# Redesigning an Antibody Fv Against an Acidic Helical Surface

One glutamate, at the start of a helix, dominates this design problem. It belongs to the IclR-ED domain-containing protein from Halobellus sp. Atlit-38R, and the starting antibody Fv reaches for it from both of its chains. Every structure discussed here, and every verdict on binding, was computed from predicted models; nothing was measured in a laboratory.

Target sequence: MHCTAVGKAMLAHMREDHVEKVIDEEGMPQKTQNTITDRETLYEELAEIRETDIAIDREEFGEGLRCIATPIVKSNSTVLGSISVSAPTTRMKNNEFEEETKESLREAANVVELNIRNY

Starting antibody, heavy and light chains: VH: QVQLQQPGAELVKPGASVKLSCKASGYNIQHSYMNWVKQRPGQGLEWIGNIFGIFNKIHYNEKFKNKATLTVDTSSSTAYMQLSSLTSDDSAVYYCANKKRSIFYWGQGTLVTVSA VL: DIVMTQAAPSVPVTPGESVSISCRSSKSLEVGEGNYNLYWFLQRPGQSPQLLIYRGSIRFSGVPDRFSGSGSGTAFTLRISRVEAEDVGVYYCLQGYDYPKTFGAGTKLELK

In silico complex, binder last:
Amino acid sequence: MHCTAVGKAMLAHMREDHVEKVIDEEGMPQKTQNTITDRETLYEELAEIRETDIAIDREEFGEGLRCIATPIVKSNSTVLGSISVSAPTTRMKNNEFEEETKESLREAANVVELNIRNY
Amino acid sequence: QVQLQQPGAELVKPGASVKLSCKASGYNIQHSYMNWVKQRPGQGLEWIGNIFGIFNKIHYNEKFKNKATLTVDTSSSTAYMQLSSLTSDDSAVYYCANKKRSIFYWGQGTLVTVSA
Amino acid sequence: DIVMTQAAPSVPVTPGESVSISCRSSKSLEVGEGNYNLYWFLQRPGQSPQLLIYRGSIRFSGVPDRFSGSGSGTAFTLRISRVEAEDVGVYYCLQGYDYPKTFGAGTKLELK
Repeated sequence: MHCTAVGKAMLAHMREDHVEKVIDEEGMPQKTQNTITDRETLYEELAEIRETDIAIDREEFGEGLRCIATPIVKSNSTVLGSISVSAPTTRMKNNEFEEETKESLREAANVVELNIRNY
Repeated sequence: QVQLQQPGAELVKPGASVKLSCKASGYNIQHSYMNWVKQRPGQGLEWIGNIFGIFNKIHYNEKFKNKATLTVDTSSSTAYMQLSSLTSDDSAVYYCANKKRSIFYWGQGTLVTVSA
Repeated sequence: DIVMTQAAPSVPVTPGESVSISCRSSKSLEVGEGNYNLYWFLQRPGQSPQLLIYRGSIRFSGVPDRFSGSGSGTAFTLRISRVEAEDVGVYYCLQGYDYPKTFGAGTKLELK
């Protein structure tokens, strides 16, 4: 969970004691040179994700790949899951593509969240 | 530019408390760890603890658990360390050091003098 | 607690010479292959510490390339080639692997 956009998006909305349990059970194995491998750096990133609702995996799980994710959150702030887009790094380094993807993900998450509330 | 400002000196009496400040500019203090470090005159560096303000996550070196109290005031971008029940052993320079990712940025230190 | 040992309290050096400063940890600091949660700092006389090396071997921005960090597991070395007068001060290693974070006792670099 510590090295994927989906995982980080989910962790950012979990209680601290649950995040600690995930870290204790799974560890933080290094997959690439970019993988977050320490608690302090992870909590810094999770704090930024909570403010932006965007998690990014910049070659942390696999070299040559980037992923952007946003959490799906119930009205009571319970995280249910996340939605994401993965692409080769060369495509993602285009700032215009990255910003359009973030906006599309936020719009999609909002639609899903509204539909959940109506049920 | 990350900058940490600390008062230069504090003169305090034995048995009193002092609250040391570390004011941050150029970044979001809530999203990083503020570390505190003690250095007695002519001695090495000793880690006291750290605080991550947004999660209110605090870690103390056991040696300082009953001596130091760490807090953050996000509205003023200021970290604090209160030292209680001061003795001559507490006379030292106290640094704040902000860690973001793997990079440490240090304050100039506050010289605390506990005069008998 | 992880004990950090800098066996040499001081190292005399002539300007232009190269020097190595050793740091040993009581526990492996490895967080991934070739990646260690180890820092090197320089504290010049009358100044705050400043970061030189992080992750065991990565030079912080603006640090001259005559500074290099190496080592593995529990044994780490800071090498300074072509020492200059401005390199005088106390060098500390720090582990950030476990709480509490712990410093070595320091190694003072002195000009002859």

Residues are numbered sequentially along each chain. The glutamate is target E40, and its surroundings are strongly acidic: target E44, E45, E48 and E51 follow on the same helical face, target D38 sits in the loop just before it, and target E16 lies on another helix. Among them are less polar patches, notably target Y43 and A47.

In the starting model, the heavy chain met the acids with heavy-chain K57 (to target E16), K99 (to target D38 and E40), K100 (to target E48) and R101 (to target E45). Light-chain K101 formed a further salt bridge with target E40, while heavy-chain N50 and light-chain Y99 hydrogen-bonded to it. Heavy-chain Y33 lay against target E40 and E44, and heavy-chain F52 covered target Y43, E44 and A47. This antibody was the first parent sequence.

## Heavy-chain Y33D with heavy-chain N50S

The first variant carried two heavy-chain substitutions, Y33D in CDR-H1 and N50S in CDR-H2. Together they were predicted to impair binding, so the parent sequence stayed as it was. In the parent, Y33 rested against target E40 and E44, and N50 hydrogen-bonded to target E40. Neither replacement had a reliably modelled position. Aspartate probably suited this spot poorly because it brings a negative charge towards two glutamates, but the pair was tested together, and the share owed to N50S is unknown.

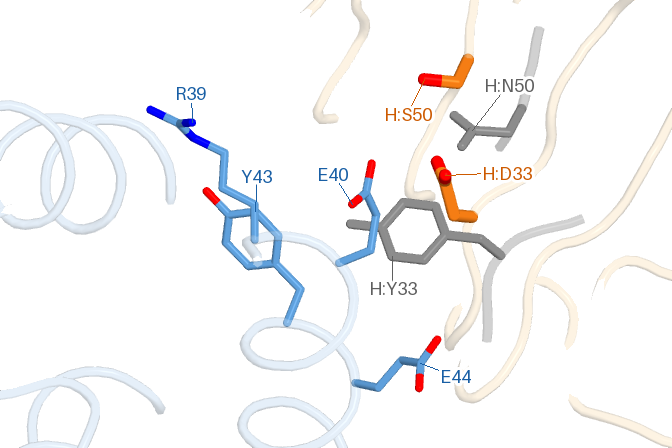
Heavy-chain Y33D and N50S beside target R39, E40, Y43 and E44, with the old side chains in gray, the new ones in orange and the target's residues in blue. In every panel, a dashed line is a polar contact in that particular model; the text goes by what most predictions agree on, which may be fewer bonds.

## Light-chain N37Y with light-chain Y99L

This variant changed two light-chain loops: N37Y in CDR-L1 and Y99L in CDR-L3. Computed binding went down, and the parent sequence was kept. Light-chain N37 had only grazed target D38, whereas light-chain Y99 had hydrogen-bonded to target E40. Leucine has no polar side-chain group with which to replace that bond, which may account for part of the loss. The placement of both new residues was uncertain, and the two effects cannot be separated.

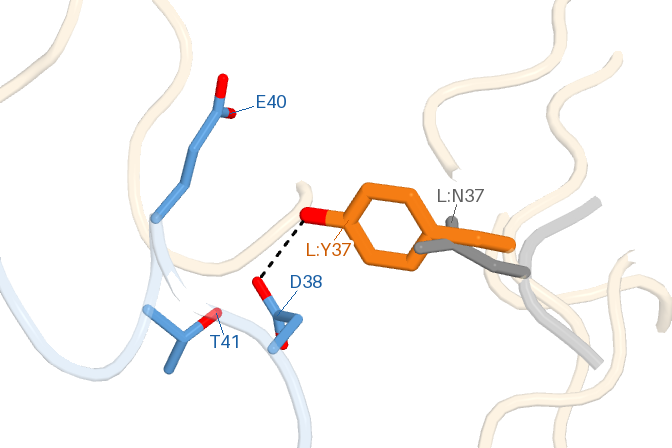
Light-chain N37Y near target D38, E40 and T41.

## Heavy-chain Y33V

Here heavy-chain Y33V was made alone. The substitution was computed to be unfavorable, and the parent sequence did not change. Tyrosine had laid its ring along target E40 and E44; valine is much smaller, has no ring, and could not be placed with confidence. The likely reason is lost contact area, since valine cannot cover the surface that tyrosine did.

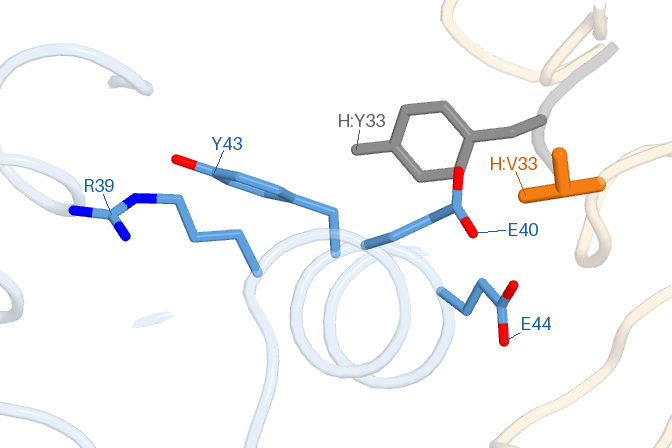
Heavy-chain Y33V near target R39, E40, Y43 and E44.

## Heavy-chain Y33N with light-chain V31N

Two asparagines entered this variant, one at heavy-chain position 33 and one at light-chain position 31 in CDR-L1. The combination was predicted to impair binding and was not carried forward. Heavy-chain Y33 had been in contact with target E40 and E44, while light-chain V31 had made only a marginal approach to target T37. Asparagine is polar, but it is smaller than tyrosine and lacks its aromatic ring, a plausible weakness at position 33. The model did not settle either asparagine, and the test does not show how much the light-chain change mattered.

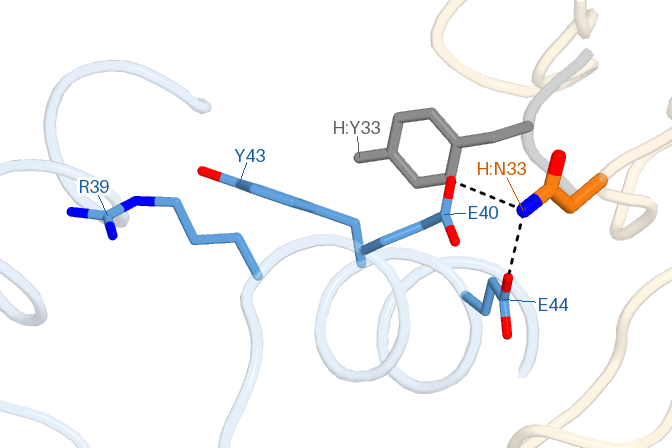
Heavy-chain Y33N near target R39, E40, Y43 and E44.

## Heavy-chain Y33M

Heavy-chain Y33M put a long, flexible, nonpolar side chain at the same CDR-H1 position. Computed binding went down once more, leaving the parent sequence in place. Methionine has greater reach than valine, yet no dependable contact replaced the tyrosine's hold on target E40 and E44. Length alone therefore seems not to be enough here, and the flat aromatic ring may be what methionine lacks.

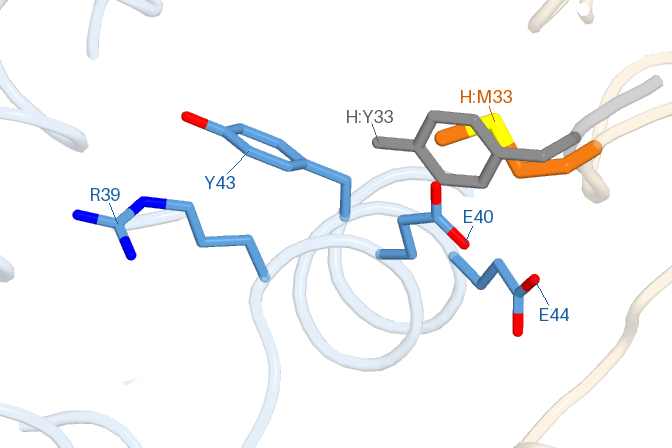
Heavy-chain Y33M near target R39, E40, Y43 and E44.

## Heavy-chain Y33P

In heavy-chain Y33P the tyrosine gave way to proline, a compact residue that also restricts the backbone. The variant was computed to be unfavorable, and the parent sequence was retained. The tyrosine's contacts with target E40 and E44 had no trustworthy counterpart in the new model. Proline offers neither the size nor the aromatic character of tyrosine, which probably contributed; any effect on the loop's shape remains a guess.

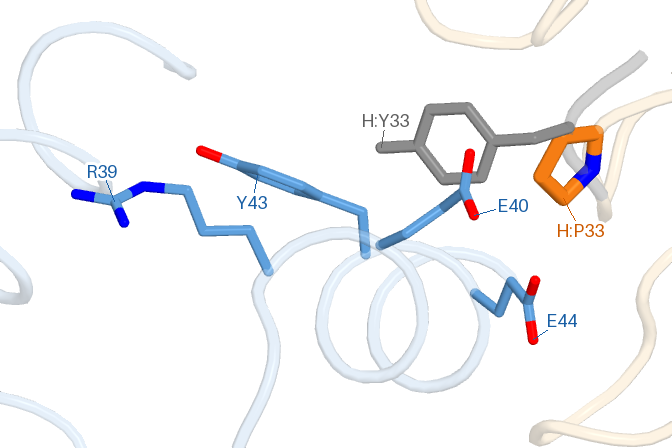
Heavy-chain Y33P near target R39, E40, Y43 and E44.

## Heavy-chain I54M

Attention moved to the tip of CDR-H2 with heavy-chain I54M, made alone. This substitution was predicted to improve binding, and the variant became the new parent sequence. Isoleucine had just brushed target A47; methionine settled against it. The longer nonpolar side chain likely reaches this small nonpolar residue better. The model also gained a hydrogen bond from the backbone of light-chain E33 to target Q30, though nothing shows whether that followed from the substitution.

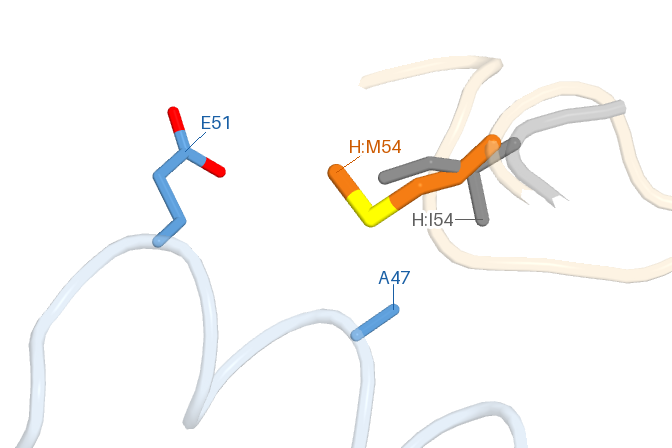
Heavy-chain I54M near target A47 and E51.

## Heavy-chain F55N with heavy-chain K99Y

The next variant joined heavy-chain F55N in CDR-H2 to heavy-chain K99Y in CDR-H3. Computed binding went down by a large margin, and the parent sequence, now with M54, stood. F55 had covered target Y43 and A47, while K99 had formed salt bridges with target D38, E40 and E44 and lain along E40. Tyrosine carries no positive charge with which to answer those acids, and asparagine gives up phenylalanine's nonpolar ring. Either loss could plausibly be costly, but the pair does not reveal which weighed more, and neither new side chain was modelled with confidence.

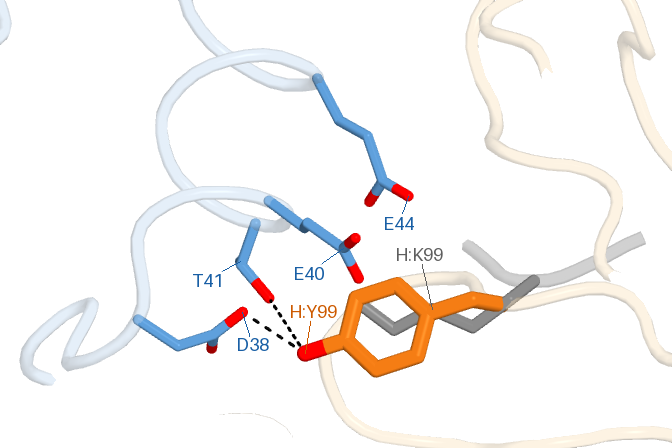
Heavy-chain K99Y near target D38, E40, T41 and E44.

## Heavy-chain Y33R

Heavy-chain Y33R offered a positive charge to target E40 and E44, the two glutamates that tyrosine touched. The variant was computed to be strongly unfavorable, and the parent sequence was unchanged. This is instructive, because charge complementarity alone would have suggested the opposite. Arginine is long and charged but not aromatic, so the ring again appears to matter more than an added charge. The new side chain had no dependable position, and the contacts do not explain why the predicted loss was so large.

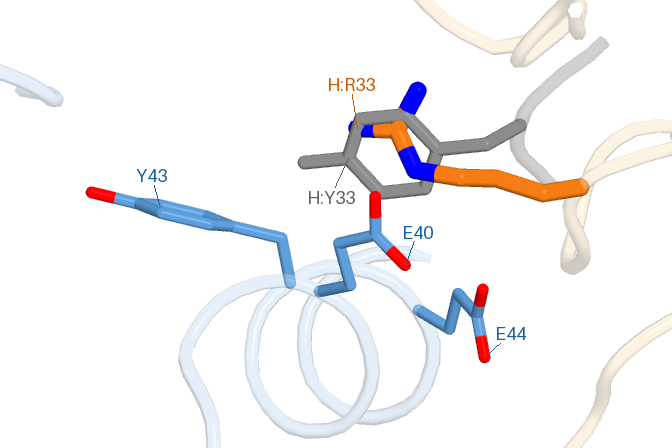
Heavy-chain Y33R near target E40, Y43 and E44.

## Light-chain G32I

Light-chain G32I placed a bulky, branched side chain in CDR-L1, where glycine had made only slight contact with target Q30. It was predicted to impair binding, and the parent sequence remained. On its own terms the isoleucine found partners, resting against target Q30 and T37. In the same model, however, the neighboring light-chain E33 lost its backbone hydrogen bond to target Q30. The added bulk may have disturbed the loop, so that new contact came at the expense of an existing one.

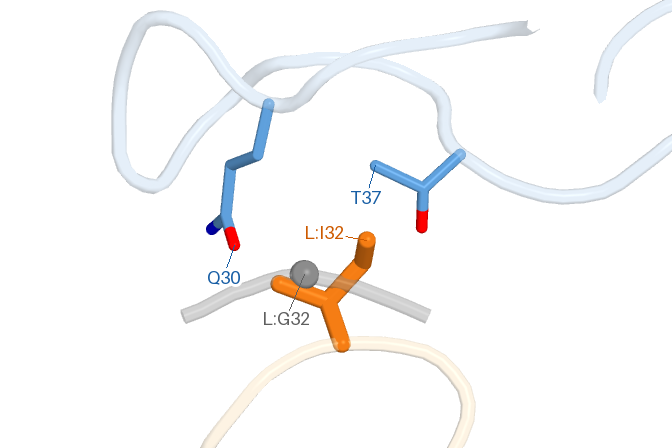
Light-chain G32I near target Q30 and T37.

## Heavy-chain N28F

Heavy-chain N28F replaced a polar CDR-H1 residue with a large aromatic one. Computed binding was essentially unchanged, and the substitution was not adopted. Asparagine had only skimmed target E51, and phenylalanine made no lasting contact with the target. With so little at stake in the parent model, a neutral result is unsurprising. Light-chain N35 gained a hydrogen bond to target T37 in this variant, without any visible benefit to the prediction.

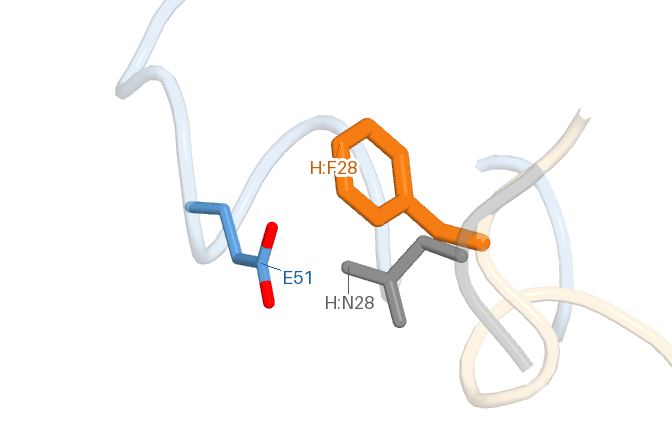
Heavy-chain N28F near target E51.

## Heavy-chain S102I with light-chain N35W

This variant combined heavy-chain S102I in CDR-H3 with light-chain N35W in CDR-L1. The pair was computed to be unfavorable, and the parent sequence held. Heavy-chain S102 had only a fleeting contact with target T41, but light-chain N35 had hydrogen-bonded to target Q30. Exchanging a small polar residue for bulky tryptophan probably did not suit that polar partner. The model left both new side chains unresolved, and the contribution of S102I cannot be isolated.

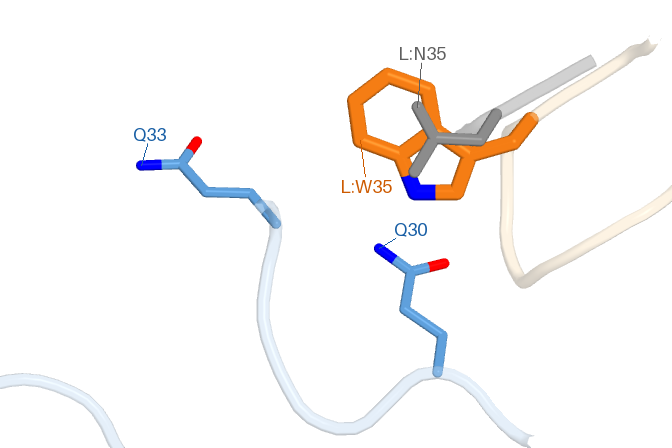
Light-chain N35W near target Q30 and Q33.

## Light-chain V31L with light-chain E33P

Two CDR-L1 substitutions, light-chain V31L and E33P, were made together. Computed binding went up, and both were carried into a new parent sequence. Leucine made light contact with target Q30, T37 and D38, where valine had lightly touched target M28 and T37. Proline kept the backbone hydrogen bond to target Q30 and also lay against that residue. Light-chain N35 gained a hydrogen bond to target T37. Removing the negative charge of E33 may have helped beside so acidic a target, but the gain belongs to the pair.

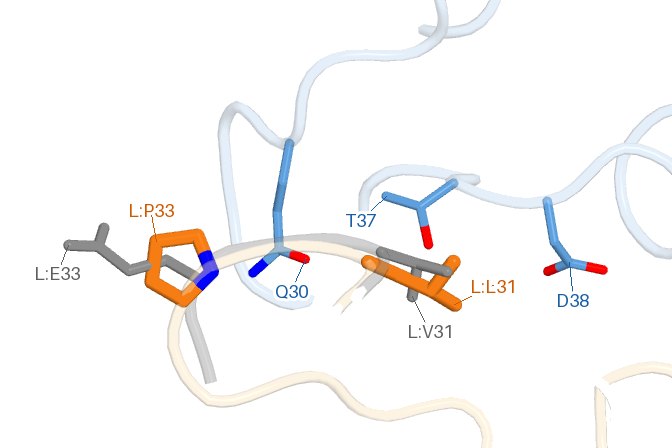
Light-chain V31L and E33P near target Q30, T37 and D38.

## Heavy-chain F52L

Heavy-chain F52L exchanged an aromatic residue in CDR-H2 for a smaller nonpolar one. The substitution was predicted to improve binding, and the variant became the parent sequence. Phenylalanine had spanned target Y43, E44 and A47; leucine kept only Y43. Elsewhere, the backbone of heavy-chain Y33 gained a hydrogen bond to target E44, and heavy-chain R101 came to rest on target T41 but lost a salt bridge with target E48. Leucine's smaller size may have let its neighbors fit better, though these mixed contacts do not settle the matter.

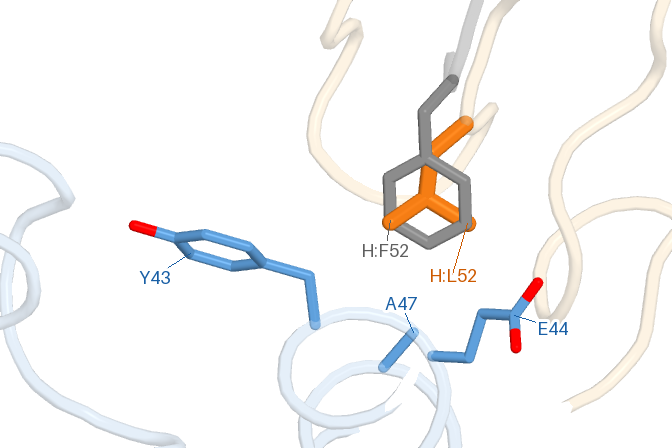
Heavy-chain F52L near target Y43, E44 and A47.

## Heavy-chain Y33F

Heavy-chain Y33F removed only the tyrosine's hydroxyl group and kept its ring. The prediction barely distinguished the variant from the parent sequence, which was therefore retained. Phenylalanine kept the contacts with target E40 and E44, as well as the backbone hydrogen bond to target E44. The hydroxyl thus appears dispensable in the model, consistent with the ring being the feature that matters.

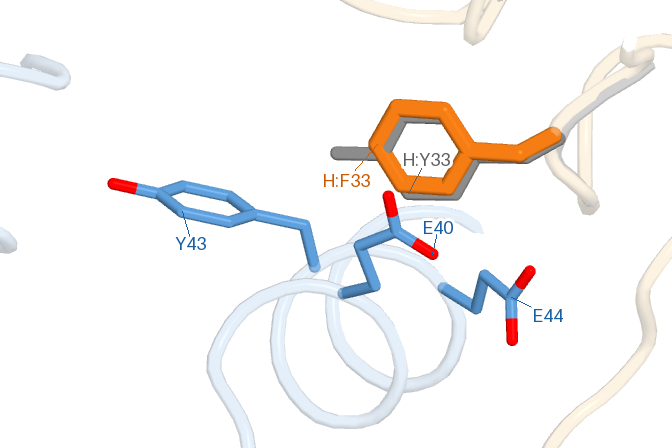
Heavy-chain Y33F near target E40, Y43 and E44.

## The final design

The best design overall was the parent sequence left standing after Y33F, with heavy-chain F52L and I54M and light-chain V31L and E33P. Its binding was predicted to be far better than that of the starting antibody, with moderate confidence in the modelled interface.

Final antibody, heavy and light chains: VH: QVQLQQPGAELVKPGASVKLSCKASGYNIQHSYMNWVKQRPGQGLEWIGNILGMFNKIHYNEKFKNKATLTVDTSSSTAYMQLSSLTSDDSAVYYCANKKRSIFYWGQGTLVTVSA VL: DIVMTQAAPSVPVTPGESVSISCRSSKSLELGPGNYNLYWFLQRPGQSPQLLIYRGSIRFSGVPDRFSGSGSGTAFTLRISRVEAEDVGVYYCLQGYDYPKTFGAGTKLELK

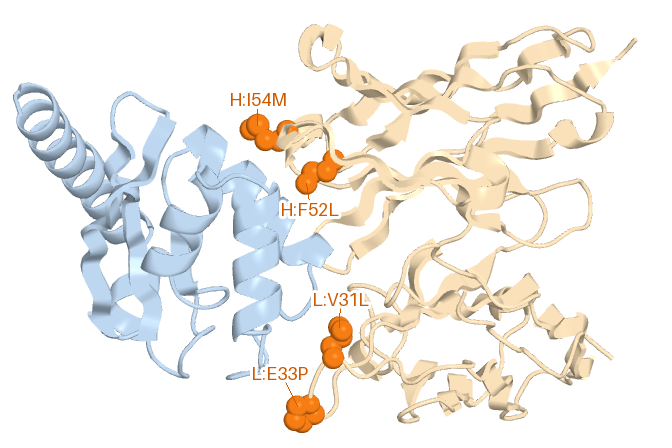
The whole final complex, with the target in pale blue, the binder in pale orange and the side chains that differ from the start as orange spheres.

## What this target wants from a binder

The predictions favor an aromatic residue at heavy-chain position 33, against target E40 and E44. Tyrosine and phenylalanine scored alike there, while valine, methionine, proline and arginine each fell short alone, as did aspartate and asparagine in pairs. Even on an acidic surface, a positive charge was no substitute for the ring.

Positive charge is expected to serve better where the model already pairs it with acids: heavy-chain K57, K99, K100 and R101, and light-chain K101. Only K99 was tested, and only alongside F55, so its own importance is likely but unproven.

In CDR-H2, the predictions favor nonpolar side chains of fitted size: leucine at position 52 by target Y43, and methionine at 54 by target A47. Phenylalanine at 55, which touches both, is probably worth keeping, with the same doubt as K99.

In CDR-L1, leucine at 31 and proline at 33 are favored as a pair. Glycine at 32 is better left small, and polar asparagine at 35 looks preferable to tryptophan, although that test included a second change. Light-chain Y99, which bonds to target E40, also seems worth preserving on similarly shared evidence.

What to avoid, then, is losing the ring at heavy-chain 33, adding bulk at light-chain 32, and giving up basic or polar partners of the acidic helix without a replacement.